User: A phenylalanine set between two glycines stands out on this surface of the target, a DUF5085 family protein from Cohnella. The binder is a nanobody, numbered sequentially along its chain.

Target: MKEVNGIAQLGEIIDYKNKITELILSDADLCKALYYSENNFLDQPEISDSALLLYSKVFPYLFVPKVETVPSTFLTVSAGGYSKVHDVYHSGLIIIRIFTHRDLHRTSYEYTRTDYVMRKMDGFLSNAKGFGIGRLQFNEMNPLTVNEDYQGVYLQYKCVDFN

Starting nanobody: QVQLVESGGGLVQPGGSLRLSCAASGFTLRKVIMSWVRQAPGEGFEWVSSIFRTGLTFDGDSAKGRFTTSRDDAKNTLYLQMSNLQPEDTGVYYCATTGIRNGAPRYGSWGQGTQVTVSS

A model of the two together, with the target as the first chain:
């Protein structure tokens, strides 16, 4: 008889979102890309207290900047697509949005700020096995327009197993 | 100076429980990521669990369902509550300050470790 183990609960998906948020805030170079508006952001000093980025550049919900918001790059982590699969299975998506103010895409490097953050996030989530996160499967990436001033991408990862 | 002192190890029978402690001095525990790491005889280091600044924990396969990591901010002390111990859990348990590079843990300061022996 079939036995269902490792069923994802809604709380486990929320916990996973929070774990990913904490990992983002702990990566020194990623935090530089979000903190500094300078086009040579990697050359800037390391940030001593990356917790300052939470709810200012990194949002664990679908944040949308207002007109008066200081031009920045923003990163949001959200969960979605959670539904009952069969009587006993659950599935869900982790959705990463990366969007950059129209004036901040250009950098001193051979990539845009959004592209840097995107590659860092994908490499991050694809290699997160060292902390037991490694049950995320890449689902899709597409361009994202948030408003007139902010453009970027979103990434979706399917949650296939939970800790 | 930064110091980490593990305690609470010992000899237990299979199925038993132990609570390990890691007393920190020279820094505030809740401001850094902390990890439990163990080394079985003749083997390399194995990540057991980590606790992040928010109190959120990440557990390795060996810890899931049996071990609980917690932190007492007032005592500046990290804990590992272990239950249903088995002979393969035998080893030296360390606490360590932890950084992240490319999604993987990088350990900074370590304690001297505390021996856990589970005899069958």
């Amino acid at each position: 008889m079939k036995e269902v183990n490792g069923i994802a609960q809604l709380g486990e998906i929320i916990d996973y979102k929070n774990k990913i948020t904490e990992l983002i805030l702990s990566d020194a170079d990623l935090c530089k890309a979000l903190y500094y508006s300078e086009n040579n952001f990697l050359d800037q000093p390391e940030i001593s207290d990356s917790a300052l980025l939470l709810y200012s550049k990194v949002f664990p919900y679908l944040f949308v900047p207002k007109v008066e918001t200081v031009p920045s790059t923003f990163l949001t982590v959200s969960a979605g697509g959670y539904s009952k699969v069969h009587d006993v299975y659950h599935s869900g998506l982790i959705i990463i949005r990366i969007f950059t103010h129209r004036d901040l895409h250009r950098t001193s490097y051979e990539y845009t700020r959004t592209d840097y953050v995107m590659r860092k996030m994908d490499g991050f989530l694809s290699n997160a096995k060292g902390f037991g996160i490694g049950r995320l499967q890449f689902n899709e990436m597409n361009p994202l327009t948030v408003n007139e001033d902010y453009q970027g991408v979103y990434l979706q990862y399917k949650c296939v197993d939970f800790n | 100076q930064v110091q980490l002192v593990e305690s609470g190890g010992g000899l237990v029978q299979p199925g038993g429980s132990l609570r390990l402690s890691c007393a920190a001095s020279g820094f505030t525990l809740r401001k850094v990521i902390m990890s439990w790491v163990r080394q079985a005889p003749g083997e390399g280091f194995e990540w057991v669990s980590s606790i992040f600044r928010t109190g959120l924990t990440f557990d390795g396969d060996s810890a899931k369902g049996r071990f609980t990591t917690s932190r007492d901010d007032a005592k500046n002390t990290l804990y590992l509550q272990m239950s249903n111990l088995q002979p393969e859990d035998t080893g030296v348990y360390y606490c360590a300050t932890t950084g992240i590079r490319n999604g993987a843990p990088r350990y900074g300061s370590w304690g001297q470790g505390t021996q856990v022996t589970v005899s069958s």

Where does the binder sit?

Expert: Against that phenylalanine, target F131, and a helix carrying target K19, E22, L23 and S26. All structures and outcomes here come from computation, and none is measured.

User: Binder I100, in CDR3, rests against target S26 and F131. Does the I100->L mutant bind more or less avidly?

Expert: About equally, by prediction, so the starting design remains the running best. Leucine meets the same residues, suggesting that either greasy isomer fits.

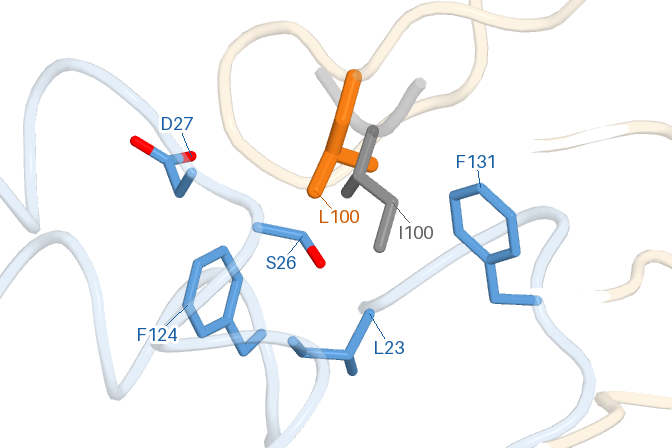
I100->L near target S26, F124 and F131, with the old side chain gray, the new one orange and the target's residues blue. These views use one predicted model apiece and draw its polar contacts as dashes; only those that persist from model to model count as bonds in the text.

User: D59, in CDR2, has no lasting target contact. Does D59->T weaken the interaction?

Expert: No, the modelled interaction is essentially unaffected, and the edit is not kept. Threonine makes no lasting contact either.

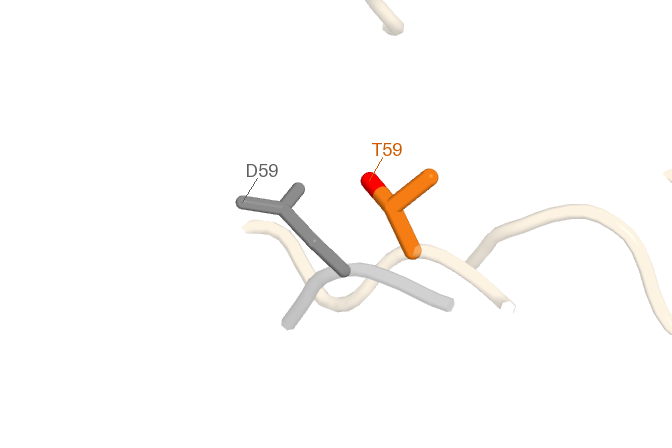
D59->T, with no target residue close enough to draw.

User: L56 in CDR2 leans on target K19, while G99 in CDR3 has no regular partner. What happens to binding with L56->I + G99->K?

Expert: It is predicted to go up, making this the running best. I56 reaches target N18 as well as K19, K99 finds no partner, and the binder's framework W47 loses target G130 and G132. Isoleucine may fit the helix better, but neither edit is tested alone.

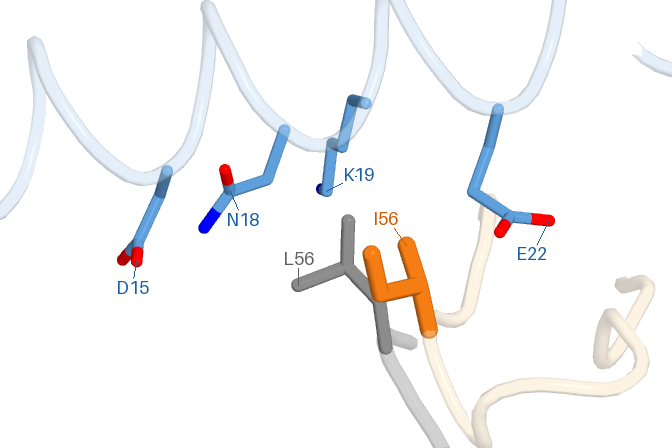
L56->I beside target N18, K19 and E22.

User: S50 in CDR2 and P105 in CDR3 both touch target F131. Judge S50->V + P105->S: does binding drop?

Expert: Yes, predicted binding drops sharply, with no reliable placement of the binder. Valine might crowd the ring, or serine might cover it poorly.

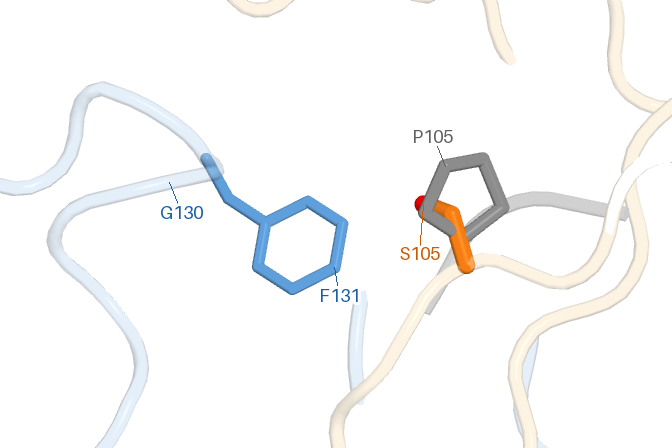
P105->S beside target G130 and F131.

User: T54, in CDR2, lies against target E22 and hydrogen-bonds to it. Tell me what T54->A does to affinity.

Expert: It leaves computed affinity about unchanged, and threonine stays. Alanine only grazes E22, so that hydrogen bond seems dispensable.

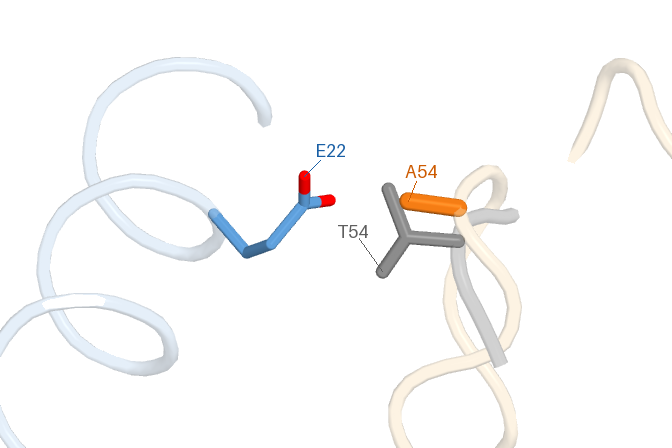
T54->A beside target E22.

User: I33, in CDR1, just brushes target S26. Is I33->L a more or less avid binder than the running best?

Expert: Less avid, in the prediction, and its position on the target is uncertain. So faint a contact hardly explains that; isoleucine's shape may support the neighbouring binder loops.

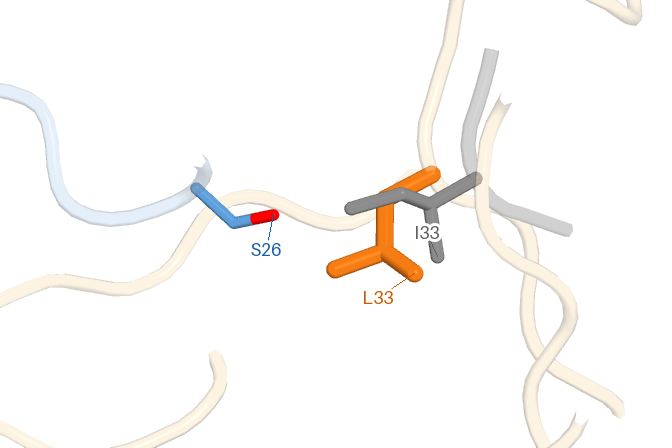
I33->L near target S26.

User: A104, in CDR3, skims target F131. Does A104->D weaken the interaction?

Expert: No, the prediction is much the same, and alanine stays. Aspartate also just skims the ring, so its charge probably remains in solvent.

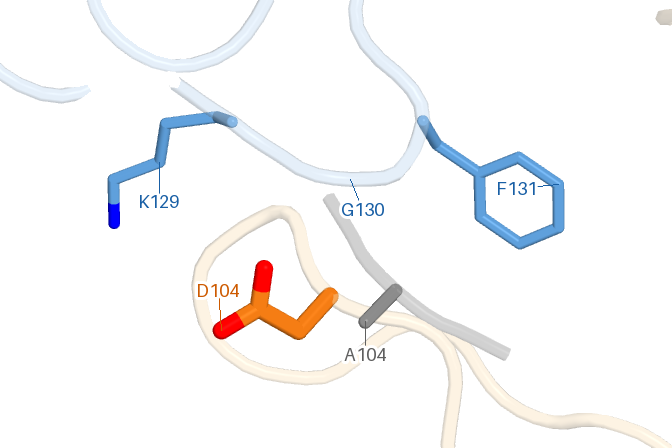
A104->D near target K129, G130 and F131.

User: G103, also in CDR3, comes only lightly against target D27, F124 and F131. What happens with G103->Q?

Expert: Modelled binding rises, giving a new running best. Glutamine settles against target K120, G123 and F124, and binder I100 gains F124, although binder N102 loses its hydrogen bonds to target D27 and K120. The side chain probably fills space that glycine leaves empty.

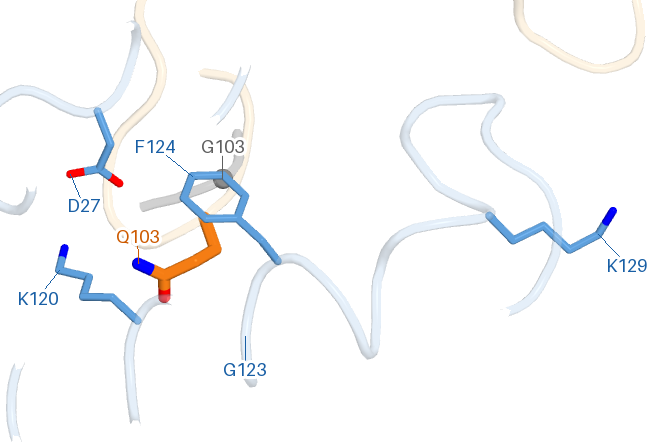
G103->Q among target D27, K120, G123 and F124.

User: Q103 now lies on that patch, and T57 in CDR2 grazes target K19. Judge T57->N + Q103->K: does binding drop?

Expert: Yes, steeply by prediction, and no dependable pose emerges. Lysine may be repelled by target K120, though N57 could also be responsible.

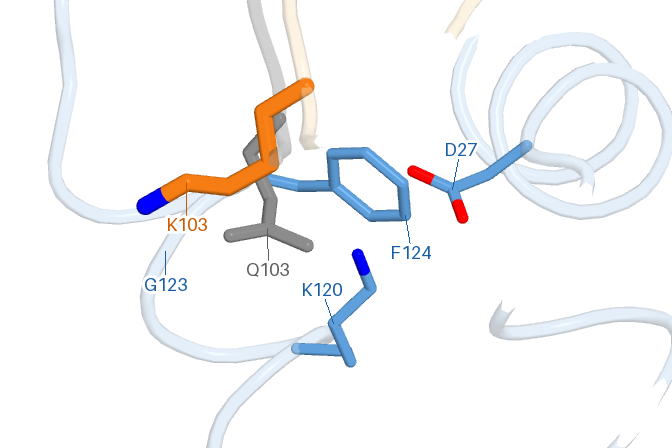
Q103->K near target D27, K120, G123 and F124.

User: In CDR3, I100 contacts target S26 and F124, and R101 forms a salt bridge with target E46. What does I100->E + R101->S do to affinity?

Expert: It greatly lowers predicted affinity, leaving the binding mode unclear. Plausibly a charge is unwelcome at greasy position 100, and serine cannot replace the salt bridge. Their shares are unknown.

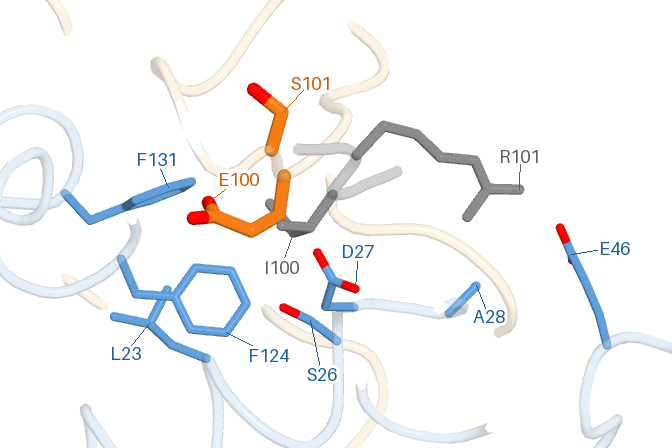
I100->E + R101->S near target S26, E46, F124 and F131.

User: F52, in CDR2, covers target E22, L23 and S26. Does F52->L bind more or less avidly?

Expert: Far less avidly, the model predicts, and it cannot place the binder with confidence. Leucine is still hydrophobic, so the ring's breadth and flatness probably matter against this helix.

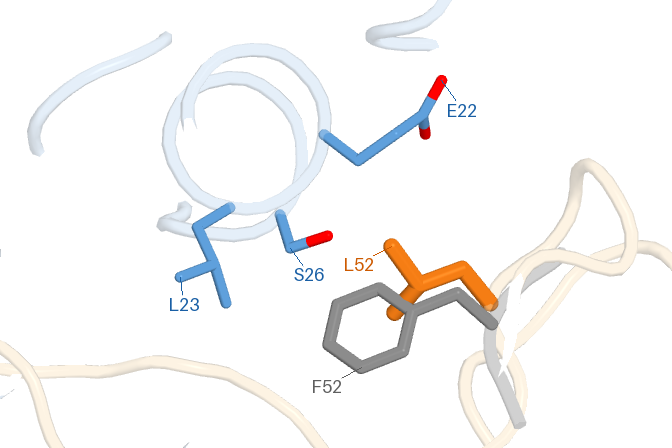
F52->L against target E22, L23 and S26.

User: F58, in CDR2, spans target K19, E22, L23, F131 and I133, while R101 pairs with target E46. Does F58->W + R101->V weaken the interaction?

Expert: Yes, the computed interaction weakens greatly. Tryptophan keeps those neighbours except E22, and binder F52 gains target F131, but valine has no steady partner. The lost salt bridge, the bulkier ring or both could be the cause.

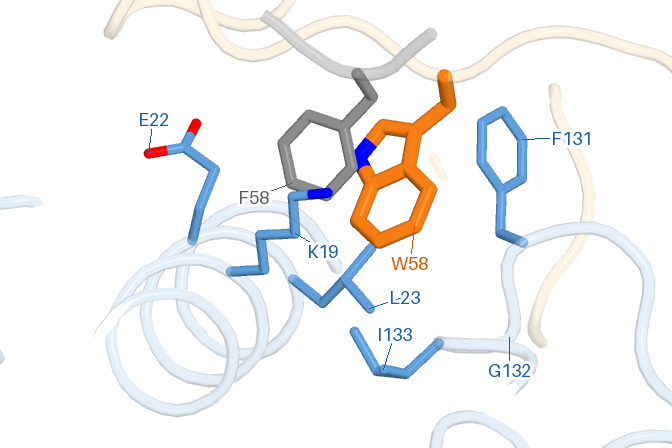
F58->W among target K19, L23, F131 and I133.

User: F52 and F58 both lie on target E22 and L23, with F58 extending to F131 and I133. What happens with F52->T + F58->Q?

Expert: Expected binding falls a long way, and no trustworthy pose remains. Polar replacements presumably cover this largely hydrophobic surface poorly, though losing F52 alone might suffice.

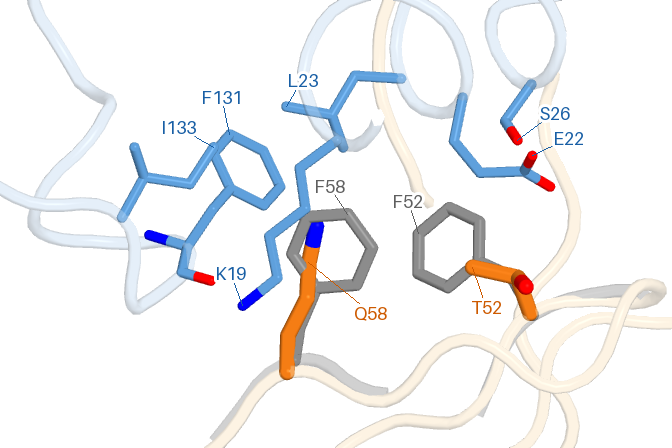
F52->T + F58->Q near target E22, L23, F131 and I133, with the mutant laid onto the earlier design's pose.

User: Next to F58 and its broad contact, D59 now brushes target G132. Judge F58->G + D59->S: does binding drop?

Expert: Yes, heavily in the prediction, with the binder's placement in doubt. Since position 59 tolerates threonine, the likelier cause is the gap left by the missing ring.

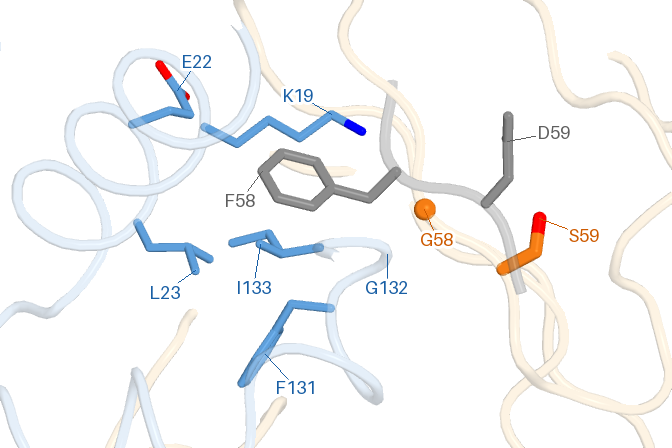
F58->G + D59->S near target K19, L23, F131 and G132.

User: Q103 rests on target K120, G123 and F124. Tell me what Q103->P does to affinity.

Expert: It lowers predicted affinity. Proline gives up that packing and makes a backbone hydrogen bond to target N127; binder N102 gains target G123, while R101 loses its salt bridge. The rigid residue probably reshapes CDR3.

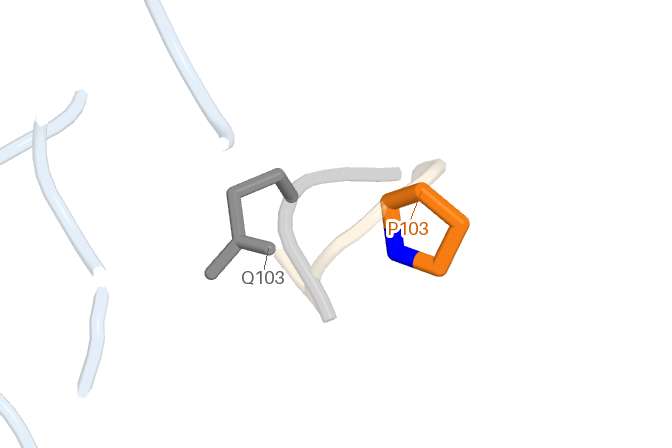
Q103->P, with the old binder laid onto the new pose and no target residue close enough to draw.

User: T54 touches and hydrogen-bonds to target E22, and N102 in CDR3 only grazes target D27 and K120. Is T54->S + N102->D more or less avid?

Expert: More avid, as modelled, and it becomes the running best. Serine keeps the hydrogen bond without the packing, and aspartate has no lasting contact. The contacts do not explain the gain, and neither edit can be credited alone.

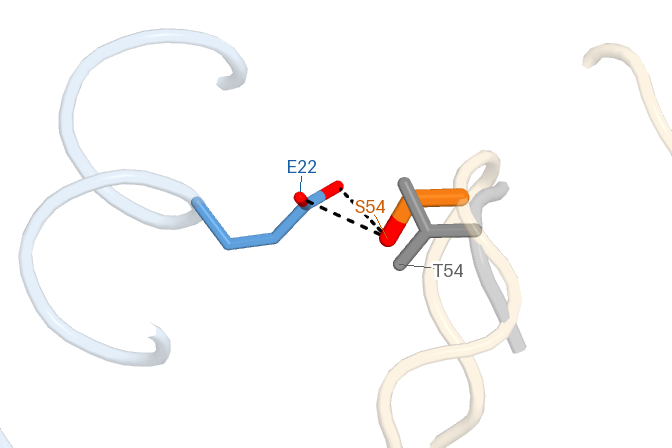
T54->S beside target E22.

User: I56 now only skims target N18, K19 and E22, while F58 still stretches from K19 to I133. Does I56->K + F58->W weaken the interaction?

Expert: Yes, severely by prediction, and no convincing pose is found. Lysine could repel target K19. Both tryptophan mutants fare badly, hinting that the ring is too large, but each carries another edit.

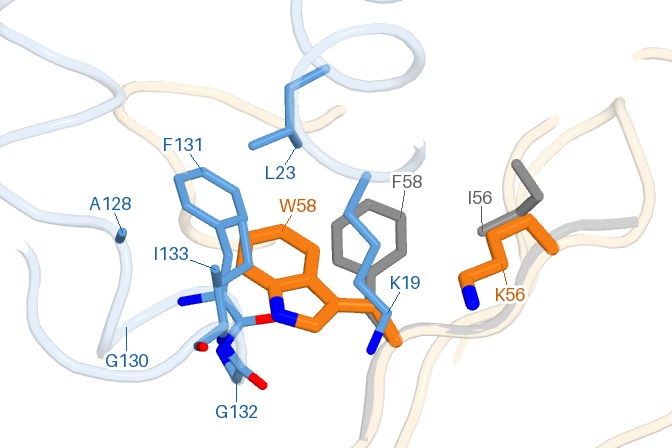
I56->K + F58->W near target K19, L23, F131 and I133, with the mutant laid onto the earlier design's pose.

User: P105, in CDR3, sits against target F131. What happens to binding with P105->L?

Expert: It is predicted to rise, so this becomes the running best. Leucine keeps the F131 contact and binder I100 regains it. On target E22, binder I56 now packs and S54 adds a backbone hydrogen bond. A larger, more flexible hydrophobic residue may help the whole interface settle.

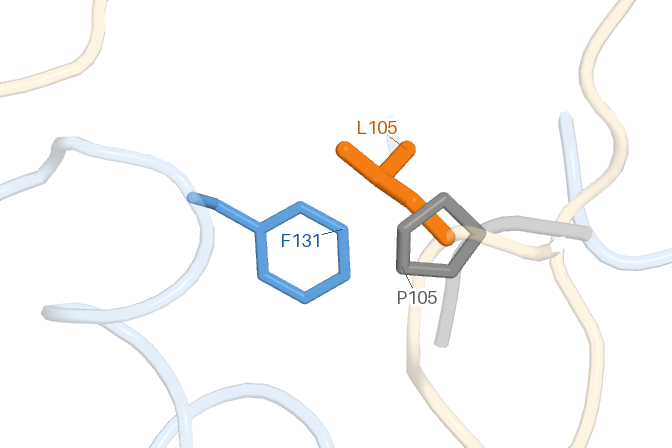
P105->L beside target F131.

User: Which design is best overall?

Expert: The one carrying T54->S + L56->I + G99->K + N102->D + G103->Q + P105->L. It is predicted to bind far better than the start, with a confidently modelled interface.

Final nanobody: QVQLVESGGGLVQPGGSLRLSCAASGFTLRKVIMSWVRQAPGEGFEWVSSIFRSGITFDGDSAKGRFTTSRDDAKNTLYLQMSNLQPEDTGVYYCATTKIRDQALRYGSWGQGTQVTVSS

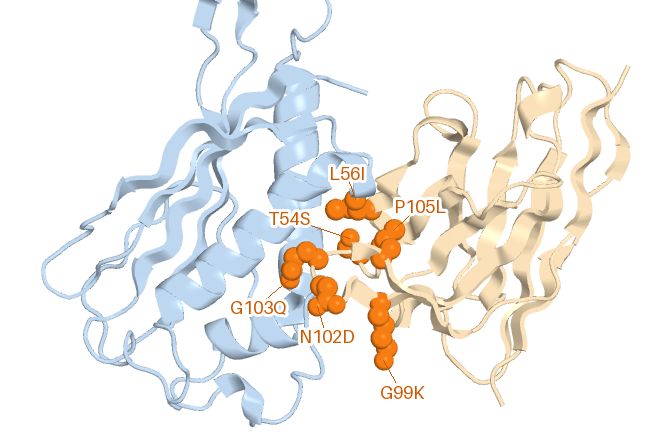
The whole final complex, with the target pale blue, the binder pale orange and side chains that differ from the start as orange spheres.

User: What does this target want from a binder?

Expert: The predictions favor hydrophobic cover around target F131, supplied by binder W47, F58, I100 and L105. Leucine is preferred to proline at 105 and matches isoleucine at 100. Against the helix bearing target E22 and L23, they favor phenylalanine at binder 52 and 58, with the clearest evidence at 52.

They also favor glutamine at binder 103, which in the final model lies on target K120, G123 and F124 and hydrogen-bonds to D27 and N127. At the edges, binder S54 and I56 meet target E22, while framework D61 pairs with target K129 and framework K64 bonds to the backbone of target G132. Binder positions 54, 59 and 104 tolerate the substitutions tried.

The predictions argue against leucine at binder 33 or 52 and proline at 103. Less certainly, since these edits come in pairs, they discourage replacing F58 or R101, valine at 50, serine at 105, glutamate at 100, and lysine at 56 or 103, close to the target's own lysines.